# Design review: a two-helix minibinder against bacterial RecO

The target is the DNA repair protein RecO from Bacteria; the sequence may be one domain of it.

Target sequence: MNAPYSDVGIVVRVVDSGEADKYISVVSENHGLSLFQARGVRRATSKKSSHLDLFNLIRFSVGRGESPRYMNQVESVAYFPGIKSSYVKVGICMTITEILVNTLPVDSEDREIFMSLKSFLDGLEKAVNQKEINNLSRRFGLFLLRHLGYPPPRFPEKDNLSTYFEVIMNRKIISKDIK

Starting binder, the first incumbent: NIVALKQKRFKKRLKAFKKVVFKRAGLPNPDDPDDDPDDPPPSPRTVARYFRNLARAYNLYLYYLSLQ

Computed backbone of the complex, before any changes:
């Protein structure tokens, strides 16, 4: 039986649950990659539905209980409209969040991952050309490899990092089809 | 096969999203040869709706893929 808490995090997965609910995966600042249930968010009158979009930075509260725990209060801190209106930026974010969901341990505090992901999203929102996008993406990918304890790629400036992550995950990254 | 159906839905929603985003940005889209540059651009609200549809299809595809 775990105490209630509040945190900040980035929404990295959202799946409909039943008629009115969602399961939400969040890379949280203080509680790692965590899975929550959000009740009633698909009802037409719900105020929560707009806050729980993929890639949103949210402030939220978690009720007392056991897994999966309920996300009770939620407020969007940032929703990254520039990312969400760019084909290329959406593709990059989907790839990165797909990697995170498949490589991060669940409920394991990792503030550095959260801060790096937030910095990446903030930079990507402002990026104006493909070179900036590529630099941000590569920097985050290399950070993630190093932080999780994987050896660097043979040619860090050239190698296809998403292919390297597919080997690590032992599965395909479906968001690569975006290109 | 449920995974194949979700993949097909995801790819369909991805093409639809690309079309609306390129049209709003005024970018040529080879996947949309019937694009009329005189048409009004899609609103930001329309783009947001297409993004949410894409994200839902993507997350469903991932979910069923993880069950294999």
């Amino acid at each position: 039986m775990n105490a209630p808490y509040s945190d900040v995090g980035i929404v990295v997965r959202v799946v409909d649950s039943g008629e009115a609910d969602k399961y939400i995966s969040v890379v949280s600042e203080n509680h790692g990659l965590s899975l929550f249930q959000a009740r009633g968010v698909r009802r037409a009158t719900s105020k929560k539905s707009s806050h729980l979009d993929l890639f949103n930075l949210i402030r939220f509260s978690v009720g007392r209980g056991e897994s999966p725990r309920y996300m009770n209060q939620v407020e969007s801190v940032a929703y990254f409209p520039g990312i969400k209106s760019s084909y290329v930026k959406v593709g990059i974010c989907m790839t990165i969040t797909e990697i995170l969901v498949n490589t991060l341990p669940v409920d394991s505090e990792d503030r550095e991952i959260f801060m790096s992901l937030k910095s990446f999203l903030d930079g990507l929102e402002k990026a104006v050309n493909q070179k900036e996008i590529n630099n941000l993406s590569r920097r985050f990918g290399l950070f993630l490899l190093r932080h999780l304890g994987y050896p660097p790629p043979r040619f860090p400036e050239k190698d296809n990092l998403s292919t390297y992550f597919e080997v690590i995950m032992n599965r395909k990254i479906i968001s690569k089809d975006i290109k | 096969n449920i995974v194949a159906l979700k993949q097909k839905r995801f790819k369909k929603r991805l093409k639809a999203f690309k079309k609306v985003v390129f049209k709003r940005a005024g970018l040529p889209n080879p996947d949309d040869p019937d694009d009329d540059p005189d048409d009004p651009p899609p609103s930001p609200r329309t783009v947001a709706r297409y993004f949410r549809n894409l994200a839902r299809a993507y997350n469903l595809y991932l979910y069923y893929l993880s069950l294999q």

No binding was measured for this review: the structures and the outcomes alike are computed predictions.

1. The first variant carried F10→N. In the incumbent, F10 sat on the binder's first helix and rested against target I178. Record for F10→N, predicted outcome: a large loss of affinity. The model could not place the variant with confidence, so no new contacts can be read. A likely reason is that asparagine is smaller and polar, a poor substitute for an aromatic ring against isoleucine. The incumbent stayed.

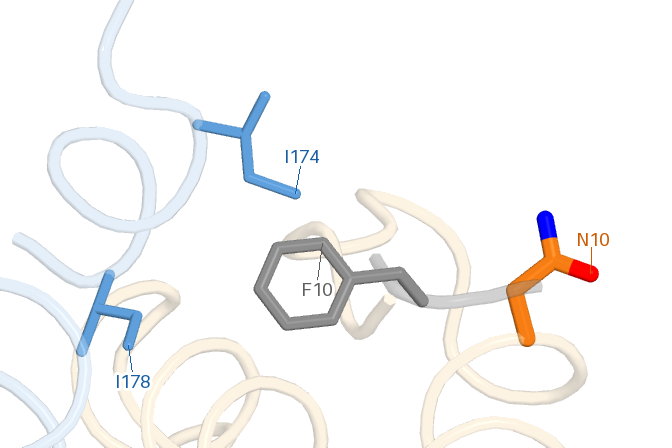
Close-up of F10→N modelled onto the earlier pose, with the old side chain in gray, the new one in orange and target residues I174 and I178 in blue. In every panel, a dashed line is a polar contact in that particular model; some don't hold up in repeat predictions, and the text doesn't count them.

2. The next variant carried P42→G, in the loop joining the binder's two helices. P42 had no steady contact with the target. Consider P42→G, then, as a mutation away from the interface, and one that was predicted to worsen binding greatly. The variant gave no dependable pose. Contacts cannot explain this, since there were none to lose; glycine is more flexible than proline, and a looser loop may have held the helices less well. The incumbent stayed.

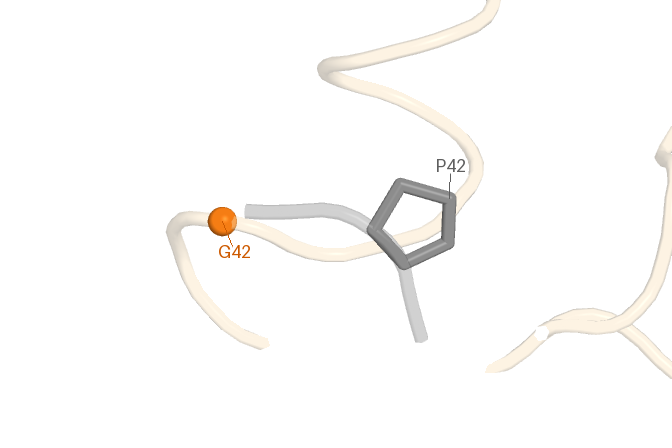
Close-up of P42→G modelled onto the earlier pose, with no target residue near enough to be drawn.

3. This variant carried V21→A on helix 1, where V21 touched target S85 and S86. V21→A was, by prediction, a gain for binding, of plain size. A21 now lay against target Y87, and the binder's F17 picked up S86, while the binder's Y58 gave up its contact with target L54. The smaller side chain may have let the helix sit better against this patch. The V21→A variant became the incumbent.

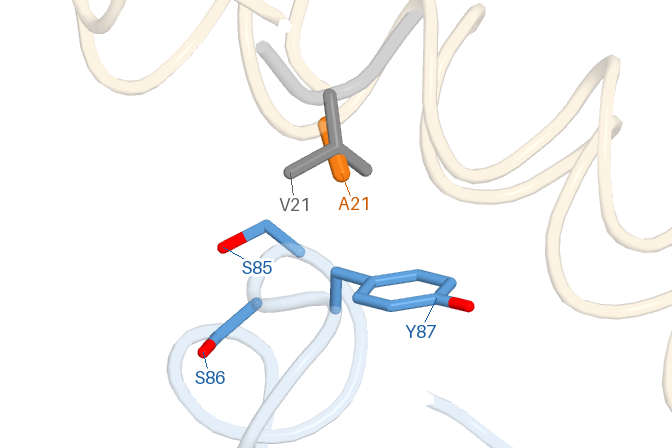
Close-up of V21→A beside target residues S85, S86 and Y87.

4. On the new incumbent, L14→G was tried. L14, on helix 1, packed against target Y87 and I178. Per the model, binding after L14→G, relative to the incumbent, moved sharply downward. No trustworthy pose came back. Glycine has no side chain with which to fill the space between Y87 and I178, and it also tends to loosen a helix; either could be behind the loss. The incumbent stayed.

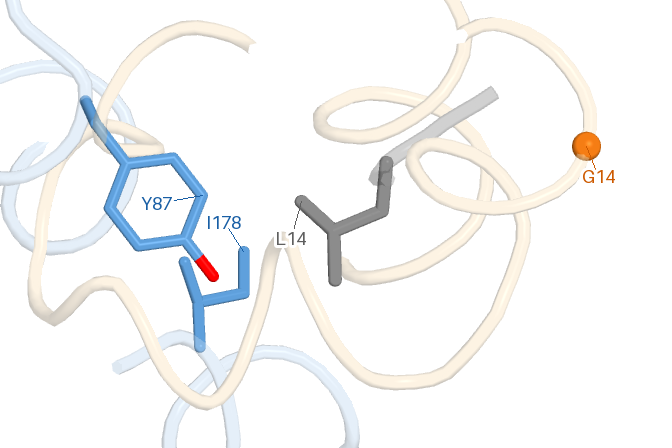
Close-up of L14→G modelled onto the earlier pose, with target residues Y87 and I178.

5. K18→L came next. K18, also on helix 1, lay along target Y87 and its side chain hydrogen-bonded to the backbone of target K179. Probably, K18→L left the binder binding the target much less tightly, in the model's estimate. The prediction offered no reliable placement for L18. Leucine can still make greasy contact, but it cannot form a side-chain hydrogen bond, which is the likeliest cost here. The incumbent stayed.

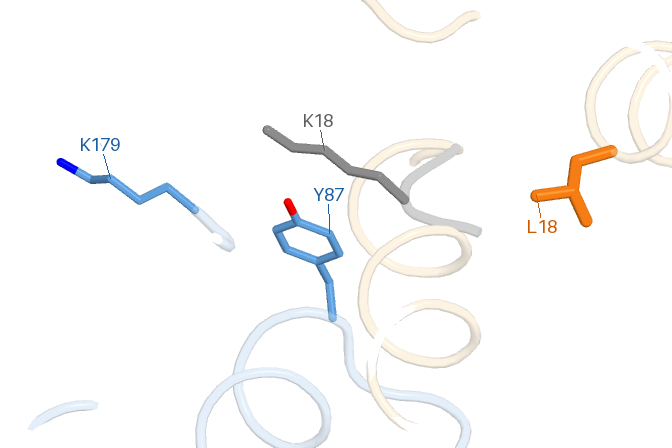
Close-up of K18→L modelled onto the earlier pose, with target residues Y87 and K179.

6. Here the mutation was F51→Q, on helix 2. F51 packed against target F55, K84 and V90. Honestly, the F51→Q mutant looked like a large step backward, as predicted binding goes. Its pose was too uncertain to interpret. Glutamine is polar and lacks the ring, so it probably suited a pocket lined by phenylalanine and valine poorly. The incumbent stayed.

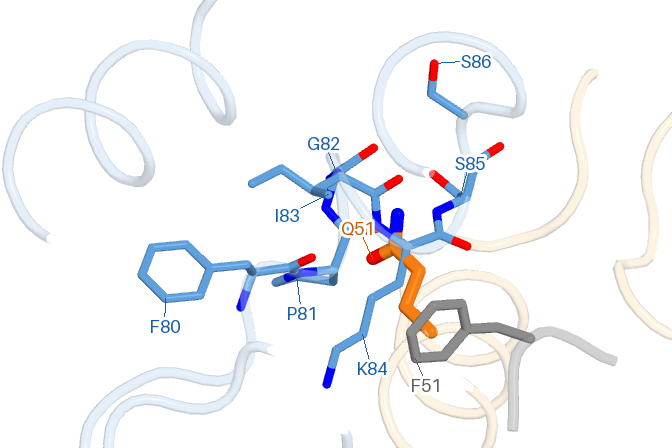
Close-up of F51→Q modelled onto the earlier pose, with target residues 80 to 86 (F80, P81, G82, I83, K84, S85 and S86).

7. The variant carried R52→H. R52, on helix 2, packed against target D53 and formed a salt bridge with it. Record for R52→H, predicted outcome: a large loss of affinity. H52 kept a hydrogen bond to D53, but the binder shifted on the target. Histidine is often uncharged near neutral pH, so it was probably a weaker partner for an aspartate than arginine. The incumbent stayed.

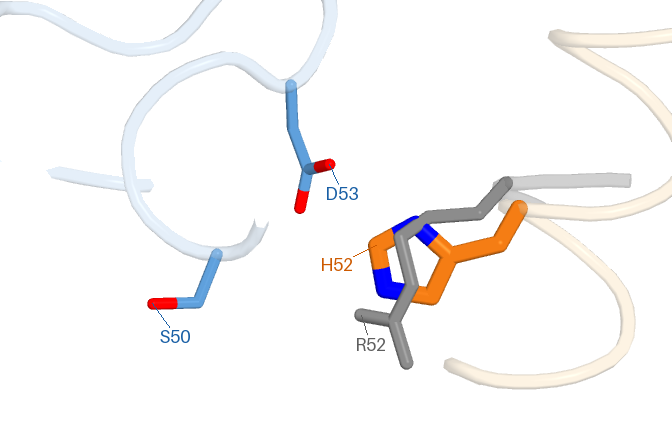
Close-up of R52→H with target residues S50 and D53.

8. Position 51 was tried again, now as F51→L, replacing the same phenylalanine that met target F55, K84 and V90. Consider F51→L a milder change than glutamine, since leucine is also greasy; it too was predicted to worsen binding greatly. Again the model settled on no clear pose. Greasiness alone seems not to have been enough, which suggests that the size or aromatic character of phenylalanine mattered. The incumbent stayed.

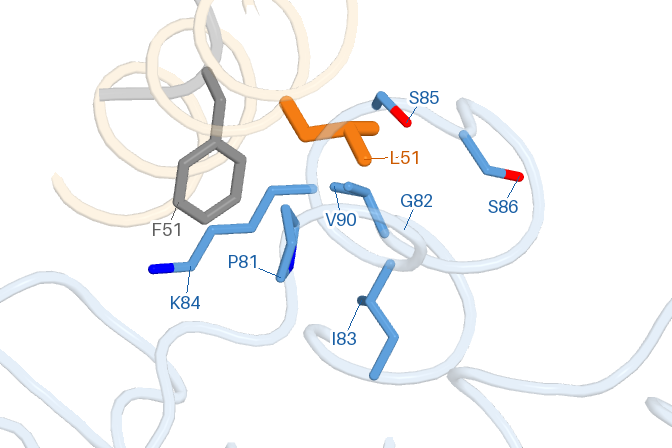
Close-up of F51→L modelled onto the earlier pose, with target residues P81, G82, I83, K84, S85, S86 and V90.

9. L14→F put a larger side chain where L14 had touched target Y87 and I178. L14→F was, by prediction, a loss for binding, plain but not among the large ones. F14 kept both contacts and added V90 and G91, and the binder's Q7 and F10 gained contacts too, Q7 with I174 and F10 with M94 and S175. Against that, R52 lost D53, and Y58 lost its hydrogen bond to E98 and its contact with S175. The bulkier ring may have bought local contact at the expense of helix 2. The incumbent stayed.

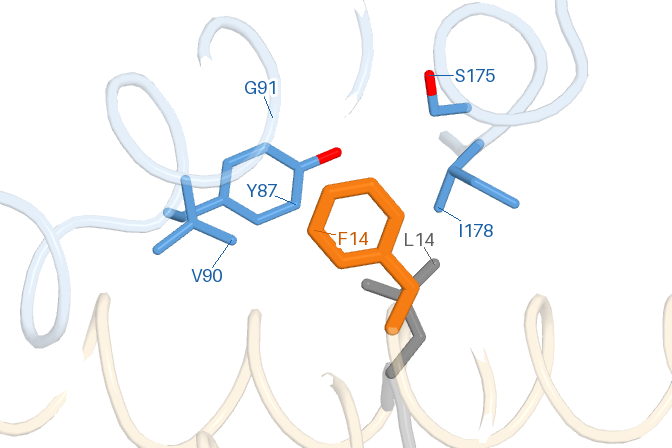
Close-up of L14→F with target residues Y87, V90, G91, S175 and I178.

10. L14→A trimmed the same leucine, with its contacts to target Y87 and I178, instead of enlarging it. Per the model, binding after L14→A, relative to the incumbent, moved sharply downward. A14 still reached Y87 but not I178, and the whole pose shifted; the binder's A21 lost Y87 and its L65 lost I174. Alanine was probably too small to fill the space leucine had occupied. The incumbent stayed.

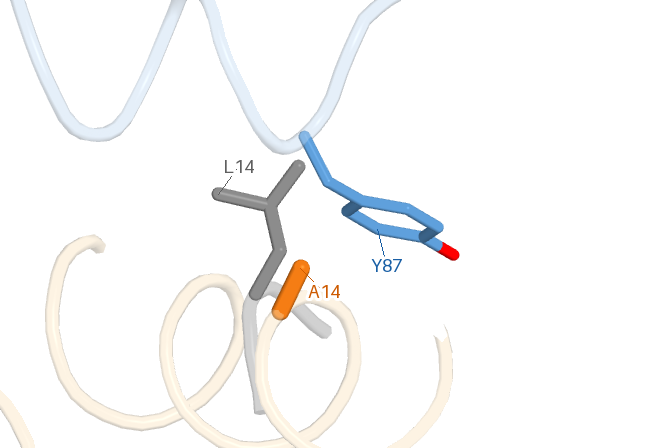
Close-up of L14→A, with the old binder laid onto the new pose, and target residue Y87.

11. The mutation was Y58→R, on helix 2. Y58 packed against target M94 and S175, and its side chain hydrogen-bonded to the backbone of M94 and to E98. Probably, Y58→R left the binder binding the target much less tightly, according to the prediction. No pose was firm enough to read. Arginine carries a charge that might have suited E98, but it has no aromatic ring to set against M94, and the exchange evidently did not pay in the model. The incumbent stayed.

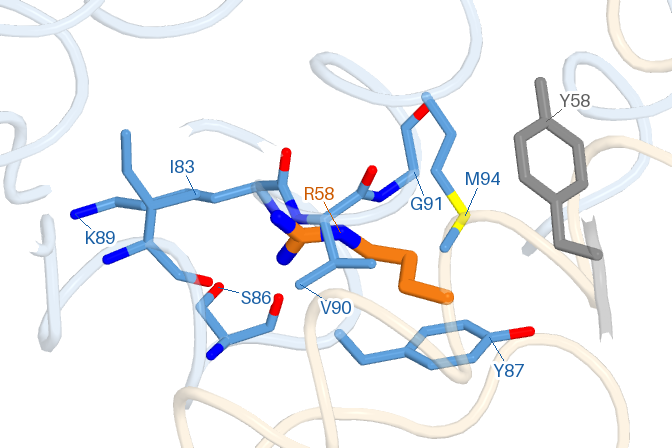
Close-up of Y58→R modelled onto the earlier pose, with target residues I83, S86, Y87, K89, V90, G91 and M94.

12. L14→Y returned to the leucine that met target Y87 and I178. Honestly, the L14→Y mutant looked like a large step backward in predicted binding. Yet Y14 kept both of those contacts, the binder's F10 gained I178, and Y58 gained L54. The listed contacts do not explain the drop. The incumbent stayed.

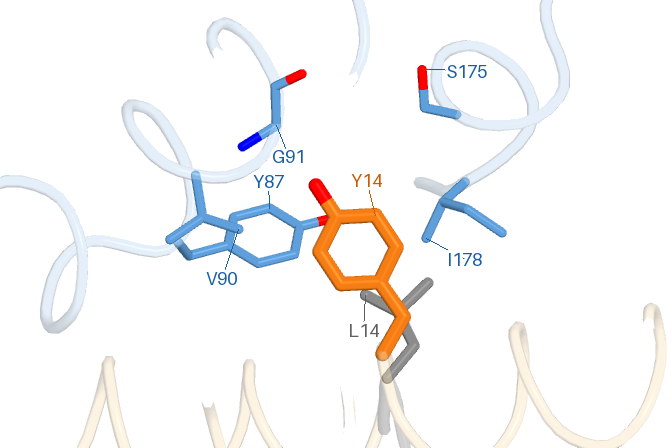
Close-up of L14→Y with target residues Y87, V90, G91, S175 and I178.

13. S66→D changed a residue near the end of helix 2, where S66 made only a marginal contact with target R171. Record for S66→D, predicted outcome: a plain gain of affinity. D66 formed salt bridges with target R13 and R171, and the binder's N59 also came into contact with R13. A negative charge facing two arginines is the likely reason. This variant became the incumbent, carrying V21→A/S66→D.

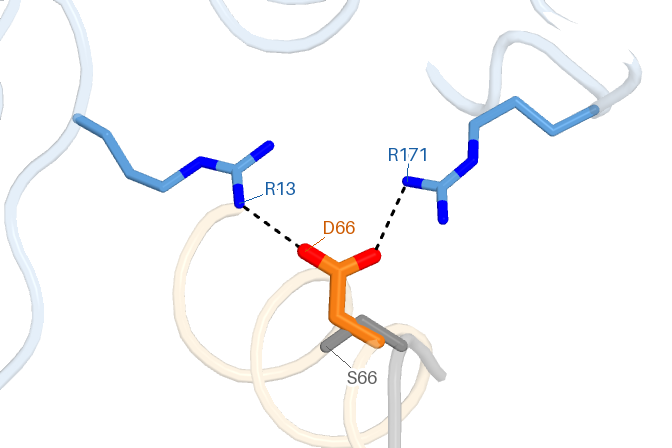
Close-up of S66→D with target residues R13 and R171.

14. On that incumbent, R52→Y was tried; R52 was still packed against target D53. Consider R52→Y, which was predicted to worsen binding greatly. The model returned no pose worth trusting. Tyrosine has no positive charge to offer an aspartate, which probably counted against it, as it may have for histidine. The incumbent stayed.

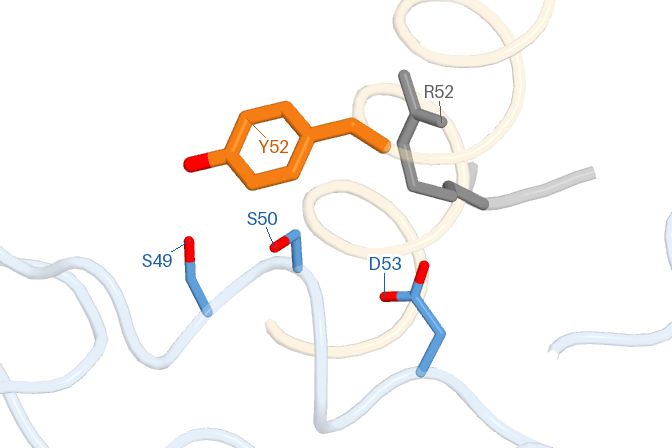
Close-up of R52→Y modelled onto the earlier pose, with target residues S49, S50 and D53.

15. The variant carried Y63→K, on helix 2, where Y63 packed against target V15. Y63→K was, by prediction, a large loss for binding. K63 held no steady contact, the pose shifted, and the binder's F10 and L65 both lost target I174. A charged lysine was probably a poor match for valine. The incumbent stayed.

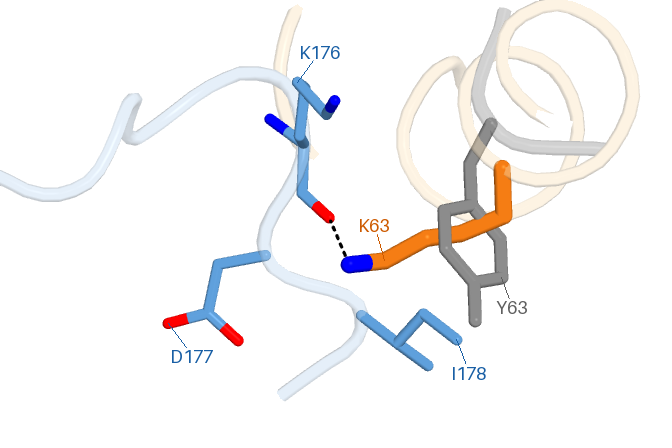
Close-up of Y63→K, with the old binder laid onto the new pose, and target residues K176, D177 and I178.

16. Y58→F removed only the hydroxyl from the tyrosine that packed on target M94 and S175 and hydrogen-bonded to E98 and the backbone of M94. Per the model, binding after Y58→F, relative to the incumbent, moved sharply downward. The pose could not be resolved. Phenylalanine keeps the ring but cannot make those hydrogen bonds, so their loss is the likely cause. The incumbent stayed.

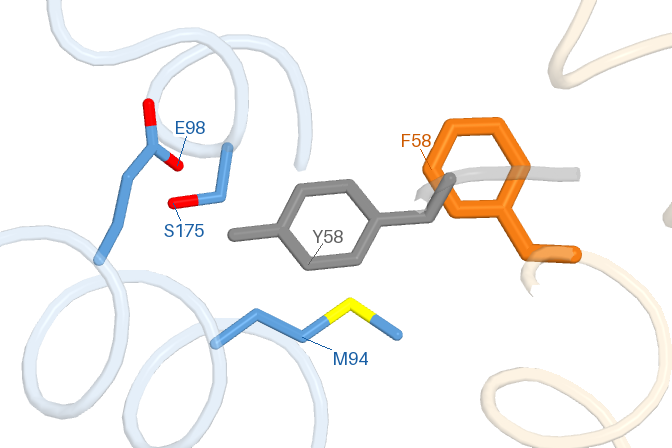
Close-up of Y58→F modelled onto the earlier pose, with target residues M94, E98 and S175.

17. D66→R reversed the charge at the position that bridged to target R13 and R171. Probably, D66→R left the binder binding the target much less tightly, in the model's view. R66 sat close to R171 with like charge, while the binder's N59 and L62 lost R13 and its F10 lost I174. Repulsion between arginines is the likely reason. The incumbent stayed.

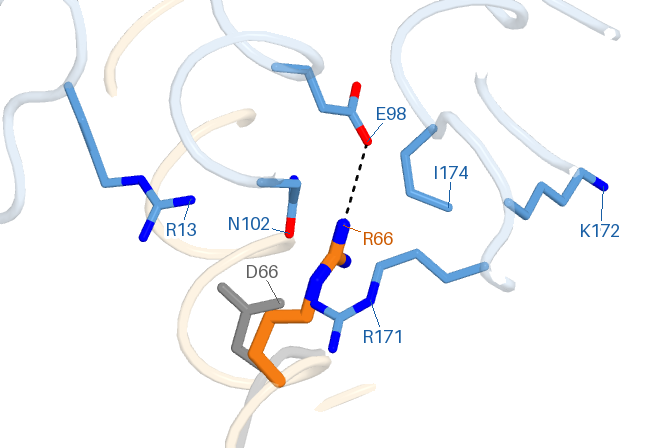
Close-up of D66→R with target residues R13, E98, N102, R171, K172 and I174.

The best design overall was therefore the V21→A/S66→D variant, predicted to bind far better than the starting binder.

Final binder: NIVALKQKRFKKRLKAFKKVAFKRAGLPNPDDPDDDPDDPPPSPRTVARYFRNLARAYNLYLYYLDLQ

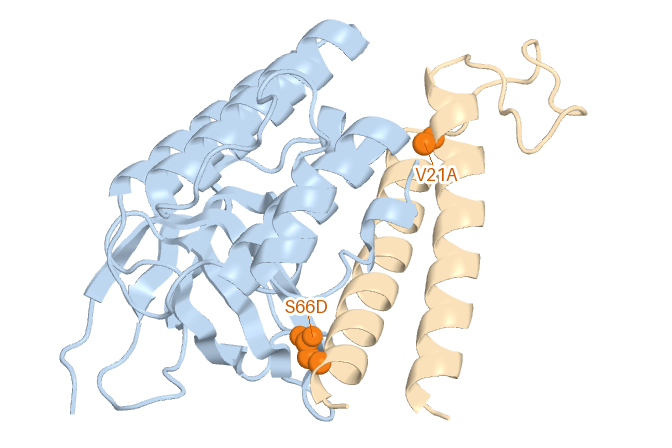
The whole final complex, with the target in pale blue, the binder in pale orange and the side chains that differ from the start as orange spheres.

What the predictions favor for this target is a greasy core with polar contacts placed precisely around it. On helix 1, position 14 wants leucine against target Y87 and I178: glycine and alanine were too small, and phenylalanine and tyrosine did worse despite keeping both contacts. Position 10 favors phenylalanine over asparagine, position 18 lysine over leucine, and position 21 alanine over valine. On helix 2, position 51 wants phenylalanine, since neither leucine nor glutamine replaced it. Position 58 wants a full tyrosine, ring and hydroxyl together, near M94 and E98. Position 52 wants arginine facing D53, and position 63 favors tyrosine over lysine beside V15. Position 66 wants an acid to meet R13 and R171; a positive charge there should be avoided. The loop proline at 42 is best left alone, though the reason is unclear. Several of these positions were tested with a single substitution, so those preferences are the less certain ones.